# An antibody Fv against RidA, edit by edit

The surface this antibody covers on the bacterial enamine deaminase RidA is mostly helical, with adjoining loops. Small side chains such as alanine and proline lie among charged glutamates, lysines and an arginine.

Target sequence: MPWEDQYGYAQAVQVGDTIYVSGQLSHDDKGNMVGPAKLDASGRIADHANMEVQMRQTYANAKKILARFGASLADVVEEVLYVTDMETAFAAAGPVRKEAYGSQKPKVASTILVTPRLALPTQLIEIKFVAKV

Starting Fv: VH: DVQLQESGPSLVKPSQTLSLTCSVTGDSEFLLYWSWIRKFPGNRLEYMGYVFSDGSTYYNPSLKSRISITRDTSKNQYYLDLNSVTTEDTATYYCANLLNGYWGQGTLVTVSA VL: DIVLTQSPATLSVTPGNSVSLSCRASQSVGISLHWYQQKSHESPRLLIKYAKYRVSGIPSRFRGRGRGTRFRLSINSVETEDFGMYFCQQYNDNDSTFGGGTKLEIK

Predicted structure:
């Protein structure tokens, strides 16, 4: 991702049998955000219409990162969802997470919380993952 | 880039089994719920059920033991079987991934002697 | 099971006028209520997700509102292309249900 070079950190680090995945967001392979939020005249998030789209892409990106370590979302044991709006995030999380983890009962310790803002102006969600292989 | 296509007979006799196939093409890697919906004459939609990628299913209670939804992941195909049909099963049948808003074009099945 | 009740069943309107369609849920669905349009001989087209959020490419004359058990779809200045069926749909966890639909027809 473009900010890796700018801020000097890795997308994931493996220590023993544990993979620590940096917070993931909805960027595509070129660093452009998939489903960027619309901004109002002040540059703040105007609505949360794209929460589900960003959430889905964020899980897809985590899957790609884990694959570099020979792992998959099935190896994830913990996730933290940082969101800008609880209502849209909670409505999407059930079906999206089941689809992402490939299970109707994902066995993942999960935390979701609201934050006023994430790193990018158009960003609605970021997810931190920990996997065990 | 995902396309869904229903196929199967357009005419089925009462008491027979209605069998339809949904063929999925395009980038469908993240599409794990495959649903069947039907539209009756008079424009009412009825959710029939789904199959999930792990083979688990949900069926509308109104269809009870008459319905079976199955999959063949190697062909990327999803199947509807509806047993013991009557003329009241005449409808346009759609396959869909409802979470992501993808629908096939629909296929009209008439149940008639 | 969640029952979605749409009213009116039929709504006649002259193009250029505005309309409002109602959907009521038998129990709360939060904001997990979506709106579809279906024209004759076409597949359903998703208009609005999560009560009020227009899908990309949907004209701004379509506006949704509501939460819980009461939802409305408004169409400002109806155009001739807008005639057809409108359905509300809940998709929350593992199941889905549809409302009975509202037919929007030319007066």
């Amino acid at each position: 991702m473009p900010w890796e070079d700018q801020y000097g950190y890795a997308q994931a680090v493996q220590v023993g049998d544990t993979i620590y995945v940096s917070g993931q967001l909805s960027h595509d392979d070129k660093g452009n955000m998939v489903g960027p939020a619309k901004l109002d005249a002040s540059g703040r998030i105007a609505d949360h219409a794209n929460m589900e789209v960003q959430m889905r892409q964020t899980y897809a990106n985590a899957k790609k990162i884990l694959a570099r370590f020979g792992a998959s979302l099935a190896d994830v044991v913990e996730e933290v969802l940082y969101v800008t709006d609880m209502e849209t995030a909670f409505a999407a999380a059930g079906p999206v997470r089941k689809e992402a983890y490939g299970s109707q009962k994902p066995k993942v310790a999960s935390t979701i919380l609201v934050t006023p803002r994430l790193a990018l102006p158009t960003q609605l969600i970021e997810i931190k993952f920990v996997a065990k292989v | 880039d995902v396309q869904l296509q229903e196929s199967g007979p357009s005419l089925v006799k009462p008491s027979q089994t209605l069998s339809l196939t949904c063929s999925v093409t395009g980038d469908s890697e993240f599409l794990l719920y495959w649903s069947w919906i039907r539209k009756f004459p008079g424009n009412r939609l009825e959710y029939m059920g789904y199959v999930f990628s792990d083979g688990s299913t949900y069926y509308n209670p109104s269809l009870k033991s008459r319905i079976s939804i199955t999959r063949d992941t190697s062909k990327n195909q999803y199947y509807l079987d509806l047993n013991s049909v009557t003329t009241e099963d005449t409808a346009t049948y759609y396959c869909a991934n409802l979470l992501n808003g993808y629908w096939g074009q629909g296929t009209l099945v008439t149940v008639s002697a | 099971d969640i029952v979605l009740t749409q009213s009116p069943a039929t709504l006649s309107v002259t193009p250029g006028n505005s309309v409002s369609l109602s959907c009521r849920a038998s129990q709360s669905v939060g904001i997990s209520l979506h709106w579809y349009q279906q024209k004759s001989h076409e597949s359903p087209r998703l208009l609005i997700k999560y009560a009020k959020y227009r899908v990309s490419g949907i004209p701004s004359r379509f506006r949704g509102r509501g939460r819980g058990t009461r939802f409305r779809l408004s169409i400002n200045s109806v155009e001739t292309e807008d005639f057809g069926m409108y359905f509300c749909q809940q998709y929350n966890d593992n199941d889905s249900t549809f409302g009975g639909g509202t037919k929007l027809e030319i007066k």

Numbering is sequential along each chain and follows no antibody scheme. Antibody residues are marked heavy or light, and all others belong to RidA. Nothing here is measured: the structures are predicted, and each change in binding reflects a model's assessment of that variant's interface.

## 1. Heavy E29W

With heavy E29W, the Fv is expected to be a weaker binder than the starting parent sequence. The CDR-H1 glutamate forms a salt bridge with K63, whereas the tryptophan cannot be placed reliably. The bulky ring may matter more here than the lost charge.

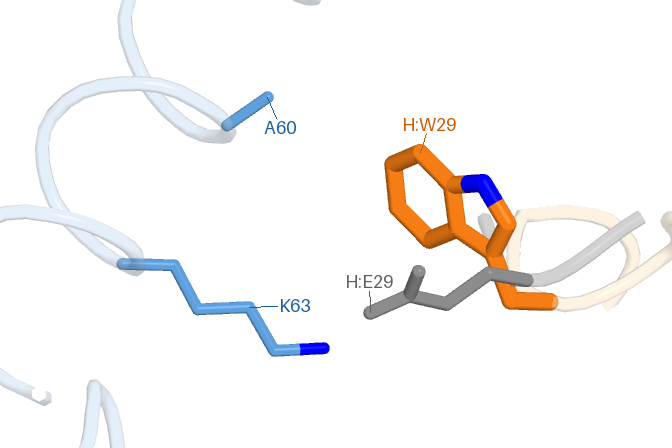
Heavy E29W is shown near A60 and K63, with the old side chain gray, the new one orange and target residues blue. Only one of the repeated predictions is pictured each time, with dashes for its possible hydrogen bonds; the description keeps to bonds found in a majority of the models.

## 2. Light Y50R/Y53D

Light Y50R/Y53D is expected to be a much weaker binder. In CDR-L2, light Y50 hydrogen-bonds to E52 and lies against it, A91 and A92, while light Y53 covers H48, A49 and T88. Neither replacement has a dependable position. Charged groups probably cover this alanine-rich surface less well than flat rings.

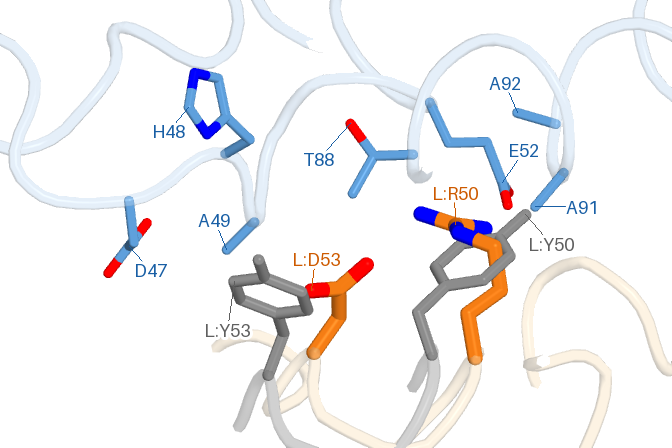
Light Y50R/Y53D is overlaid on the parent pose beside H48, A49, E52, T88, A91 and A92.

## 3. Heavy F52H/light Y50I

A much weaker binder is also expected from heavy F52H/light Y50I. Heavy F52, in CDR-H2, rests on the loop formed by G102, S103 and Q104. Histidine is smaller and more polar, and the light-chain isoleucine cannot hydrogen-bond to E52. The variant's geometry is uncertain, so either edit could be responsible.

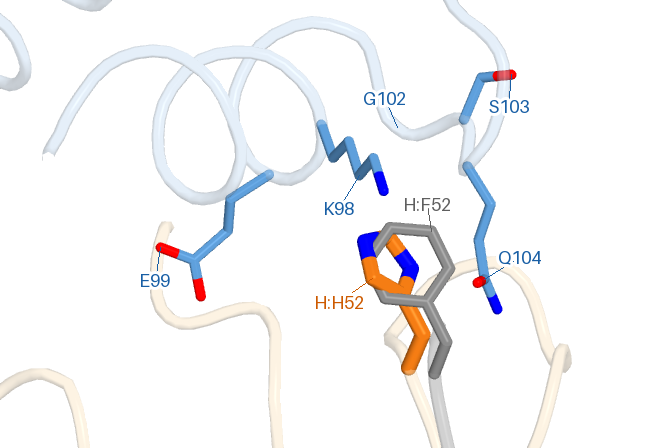
Heavy F52H is superimposed on the parent pose near G102, S103 and Q104.

## 4. Heavy F52Q/light D93Q

Heavy F52Q/light D93Q is expected to be a far weaker binder. It removes both the ring against the target loop and the CDR-L3 charge that pairs with K98. Where the glutamines settle is unclear, and the two losses cannot be separated.

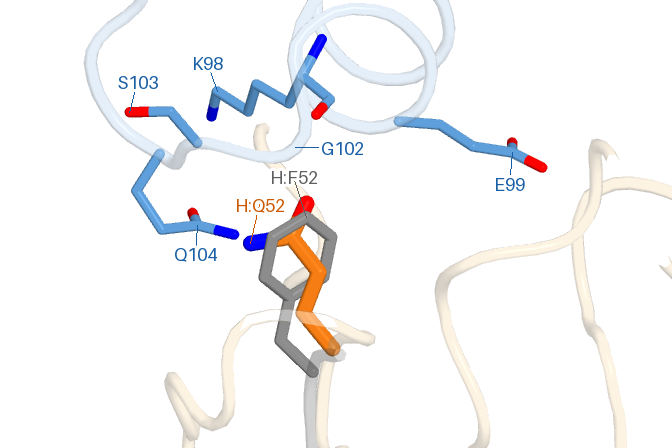
Heavy F52Q appears with K98, E99, G102, S103 and Q104.

## 5. Light I31R

On its own, light I31R is expected to make a much weaker binder. The CDR-L1 isoleucine sits against E87, T88 and A91. Arginine might seem a natural partner for E87, but no trustworthy arrangement emerges. This spot seems to prefer a compact hydrophobic group.

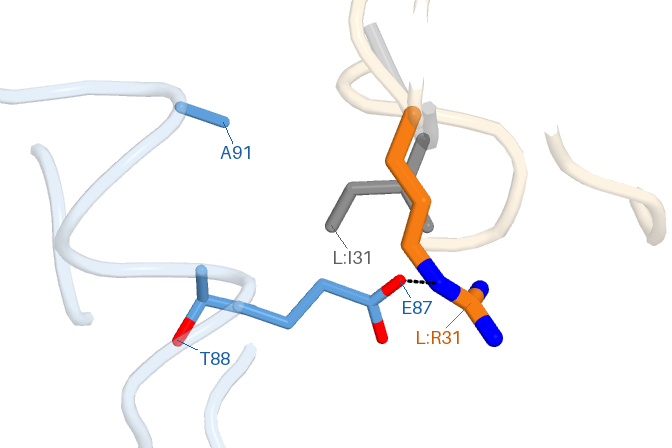
Light I31R is shown beside E87, T88 and A91.

## 6. Heavy Y33E/L99N

For heavy Y33E/L99N, the expectation is a weaker binder. Heavy Y33 in CDR-H1 only grazes K98, E99 and Q104, and its replacement brushes just Q104. In CDR-H3, heavy L99 packs against P95 and E99, while asparagine offers a hydrogen bond to E99 instead. Lost packing, an added acid near E99, or both may outweigh that bond.

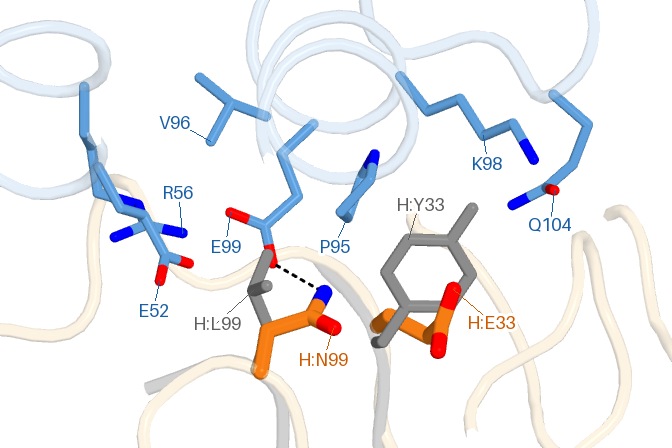
Heavy Y33E/L99N is drawn with target residues including P95, K98, E99 and Q104.

## 7. Heavy N100G/light K49R

Heavy N100G/light K49R is expected to be a weaker binder. Heavy N100 in CDR-H3 hydrogen-bonds to R56, and the framework residue light K49 forms a salt bridge with E52. Glycine may loosen the loop, while arginine keeps the charge but changes its shape. The modelled complex is too uncertain to say which matters.

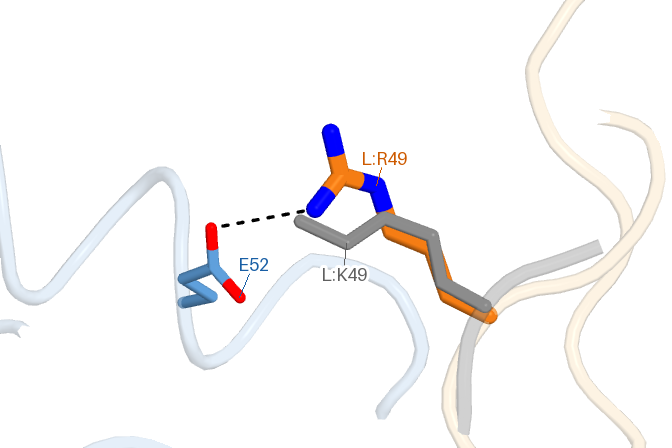
Light K49R is shown next to E52.

## 8. Heavy N100M/light Y50F

Combining heavy N100M/light Y50F is expected to give a much weaker binder. Methionine lacks the amide that bonds to R56, and phenylalanine lacks the hydroxyl for E52. Neither is placed with confidence. A ring alone may be insufficient at light 50, though the paired edit leaves that open.

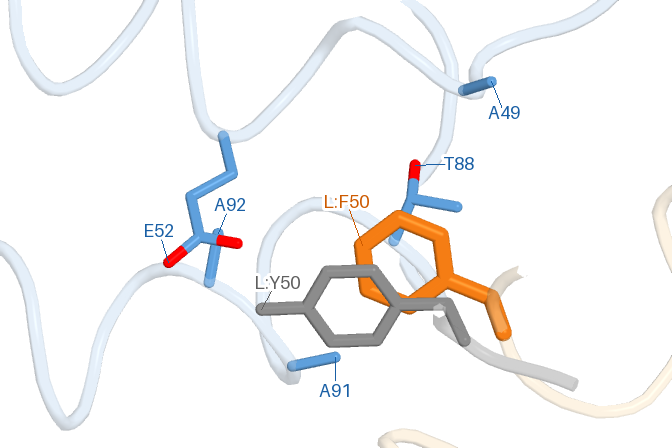
Light Y50F appears among A49, E52, T88, A91 and A92.

## 9. Heavy F30Y/N100Y

Heavy F30Y/N100Y is expected to be a comparable binder, so the parent sequence stays. Heavy Y100 keeps a hydrogen bond to R56 and adds packing against it. In CDR-H1, heavy 30 leaves A60 and merely skims E99.

Elsewhere, the heavy E29 salt bridge, the heavy L32 backbone bond to E99 and the light Y50 contact with A92 disappear. Gains and losses may roughly cancel.

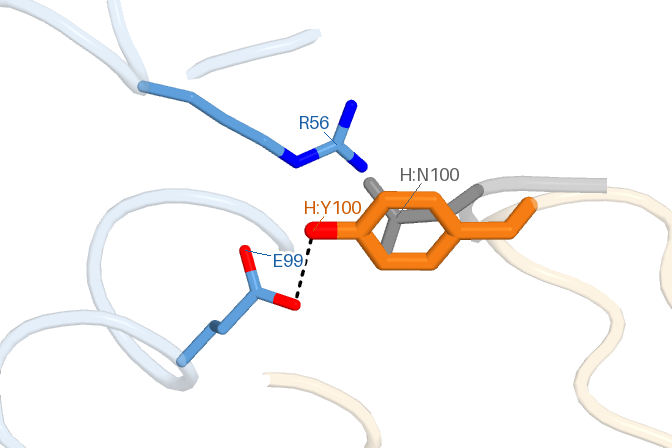
Heavy N100Y is shown with R56 and E99.

## 10. Light Y53R/Y91D

A far weaker binder is expected with light Y53R/Y91D. The ring covering H48, A49 and T88 goes, as does a CDR-L3 tyrosine that lightly touches P95. The new side chains cannot be located reliably, but partly burying their charges could be costly.

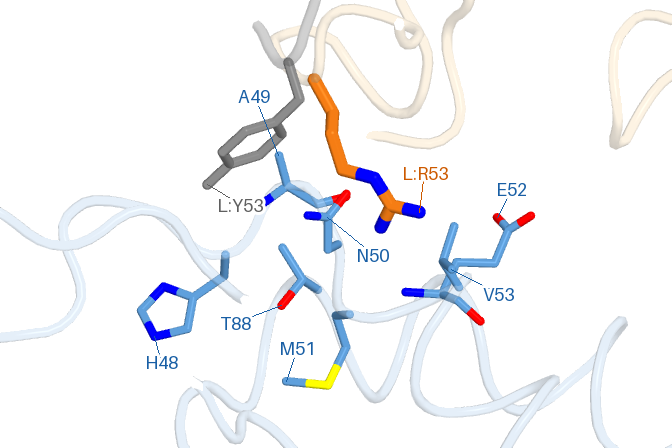
Light Y53R is laid over the parent pose near H48, A49, E52 and T88.

## 11. Heavy L32W/D54F

Heavy L32W/D54F is expected to be a much weaker binder. Heavy L32 in CDR-H1 holds E99 through packing and a backbone hydrogen bond, while heavy D54 in CDR-H2 has no persistent contact. No clear binding arrangement results, perhaps because the large aromatic groups crowd the approach to the target.

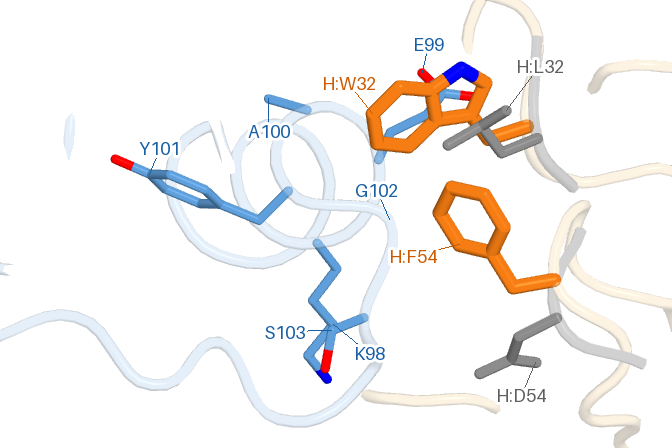
Heavy L32W/D54F is overlaid on the parent pose along the stretch from K98 to S103.

## 12. Heavy Y33S

Heavy Y33S is expected to be a stronger binder and becomes the parent sequence. Where tyrosine made glancing contacts, serine hydrogen-bonds to E99 through both backbone and side chain. Heavy D54 gains a backbone-to-backbone bond with G102 and a hydrogen bond to S103, and heavy Y50 now packs against Q104.

The smaller residue probably lets the heavy chain settle closer. The heavy E29 salt bridge with K63 is lost, suggesting it is dispensable.

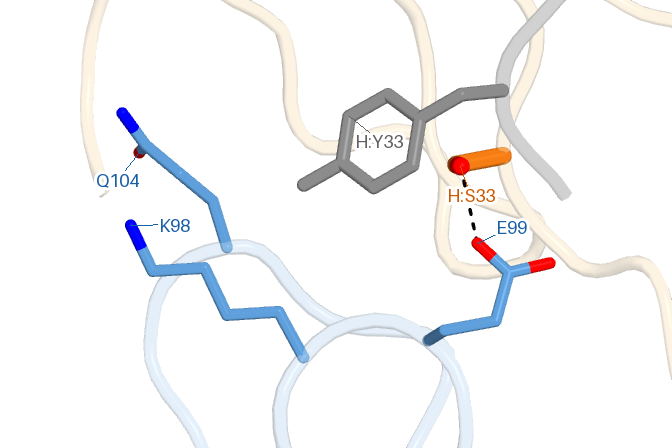
Heavy Y33S is shown beside K98, E99 and Q104.

## 13. Light Y50Q/Y53R

Against the new parent sequence, light Y50Q/Y53R is expected to be a much weaker binder. Glutamine retains A91 but loses E52 and A92. Arginine keeps A49 and gains a salt bridge with E52, but gives up H48 and T88. The new charge pair apparently cannot replace the tyrosines' broad coverage.

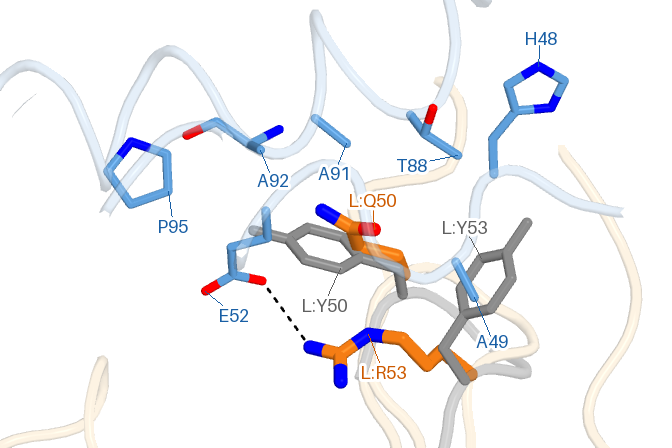
Light Y50Q/Y53R appears with H48, A49, E52, T88, A91 and A92.

## 14. Heavy L32N/light D95R

A stronger binder is expected from heavy L32N/light D95R, and both edits carry forward. Asparagine preserves the leucine's contacts with E99 and G102 and adds a hydrogen bond to the E99 backbone. Light 95 in CDR-L3 goes from no steady contact to brushing Q104, and light D93 regains its salt bridge with K98. Either edit could contribute.

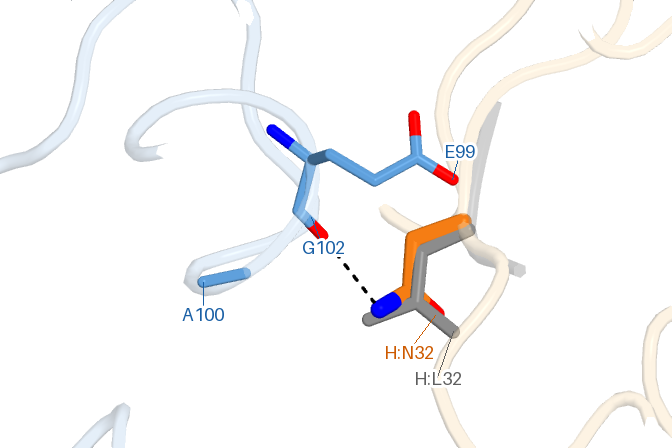
Heavy L32N is drawn with E99, A100 and G102.

## 15. Heavy F30N/N100Y

Heavy F30N/N100Y is expected to be a stronger binder and takes over as the parent sequence. Heavy F30 lay against A60 and K63, whereas asparagine only skims them and E99. Heavy 100 trades its hydrogen bond to R56 for packing, a common pairing of ring and arginine. These contacts do not clearly explain the gain, and round 9 differs in both partner edit and background.

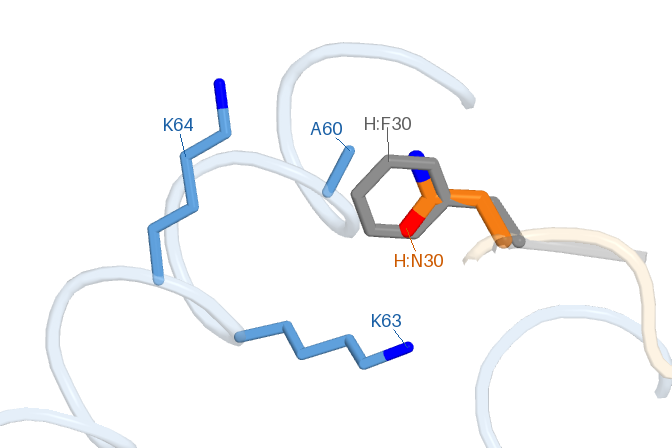
Heavy F30N is shown near A60, K63 and K64.

## 16. Heavy S56A/L99F

With heavy S56A/L99F, a much weaker binder is expected. Alanine in CDR-H2 touches Q104 but loses the serine's bond to its backbone, and the heavy T57 backbone bond to Q104 also goes. Phenylalanine meets the same residues as leucine: E52, R56, P95, V96 and E99.

Heavy D54 gains a bond to the Q104 backbone and heavy Y100 reaches E99, yet these do not compensate. Disturbed hydrogen bonding or crowding by the ring may be responsible.

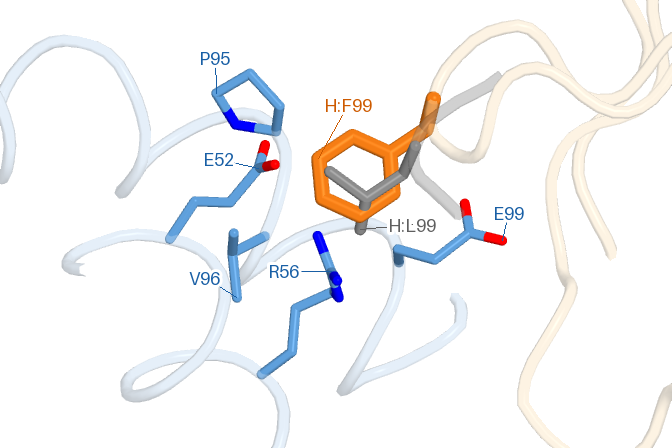
Heavy L99F appears among E52, R56, P95, V96 and E99.

## 17. Heavy S33Y

The reversion heavy S33Y is expected to be a far weaker binder. Tyrosine leans on E99 without the serine's hydrogen bonds. Heavy N32 loses its packing against G102, heavy D54 its backbone bond to G102, and heavy F52 its contact with K98. Together with round 12, this suggests that serine here helps seat the neighbouring loops.

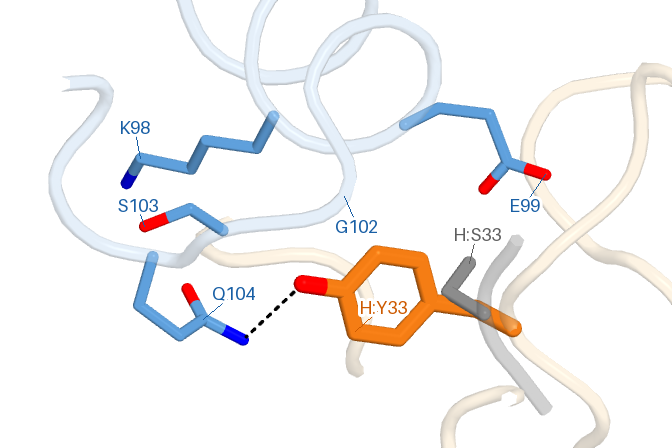
Heavy S33Y is shown with K98, E99, G102, S103 and Q104.

## The resulting design

The best design comes from round 15 and carries heavy F30N/L32N/Y33S/N100Y with light D95R. It is expected to be a much stronger binder than the start, and its interface is predicted with confidence.

Final Fv: VH: DVQLQESGPSLVKPSQTLSLTCSVTGDSENLNSWSWIRKFPGNRLEYMGYVFSDGSTYYNPSLKSRISITRDTSKNQYYLDLNSVTTEDTATYYCANLLYGYWGQGTLVTVSA VL: DIVLTQSPATLSVTPGNSVSLSCRASQSVGISLHWYQQKSHESPRLLIKYAKYRVSGIPSRFRGRGRGTRFRLSINSVETEDFGMYFCQQYNDNRSTFGGGTKLEIK

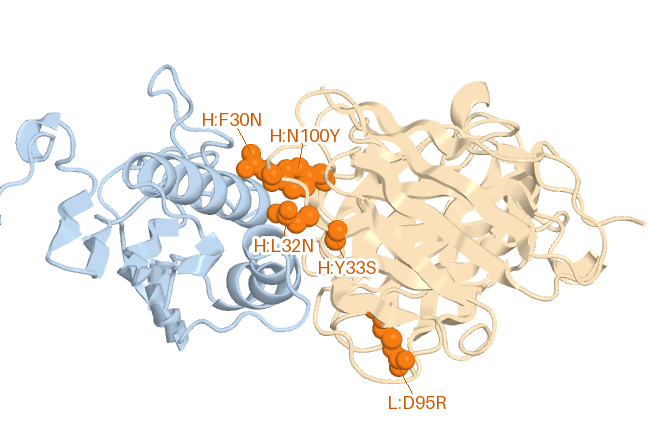
The final complex shows RidA in pale blue and the Fv in pale orange, with side chains changed from the start as orange spheres.

## What this surface wants

The predictions favor a heavy chain that hydrogen-bonds closely to E99 and the loop from G102 to Q104. The clearest preference is for a small polar serine at heavy 33. Around it, heavy N32, Y50, D54, S56, T57 and N97 supply hydrogen bonds, and heavy F52 supplies an aromatic face. In CDR-H3, the favored design has a medium-sized aliphatic residue, heavy L99, over P95 and V96, with heavy Y100 against R56.

On the light chain, the predictions favor tyrosines at light 50 and 53 over the alanine-rich surface, and compact, hydrophobic light I31. Positive charges at light 49 and 67 pair with E52 and E87, and light N94 hydrogen-bonds to K98.

Single edits argue against tyrosine at heavy 33, tryptophan at heavy 29 and arginine at light 31. Paired edits argue, less directly, against replacing the CDR-L2 tyrosines, heavy F52 or heavy L99, even when the exchange brings a new hydrogen bond or salt bridge.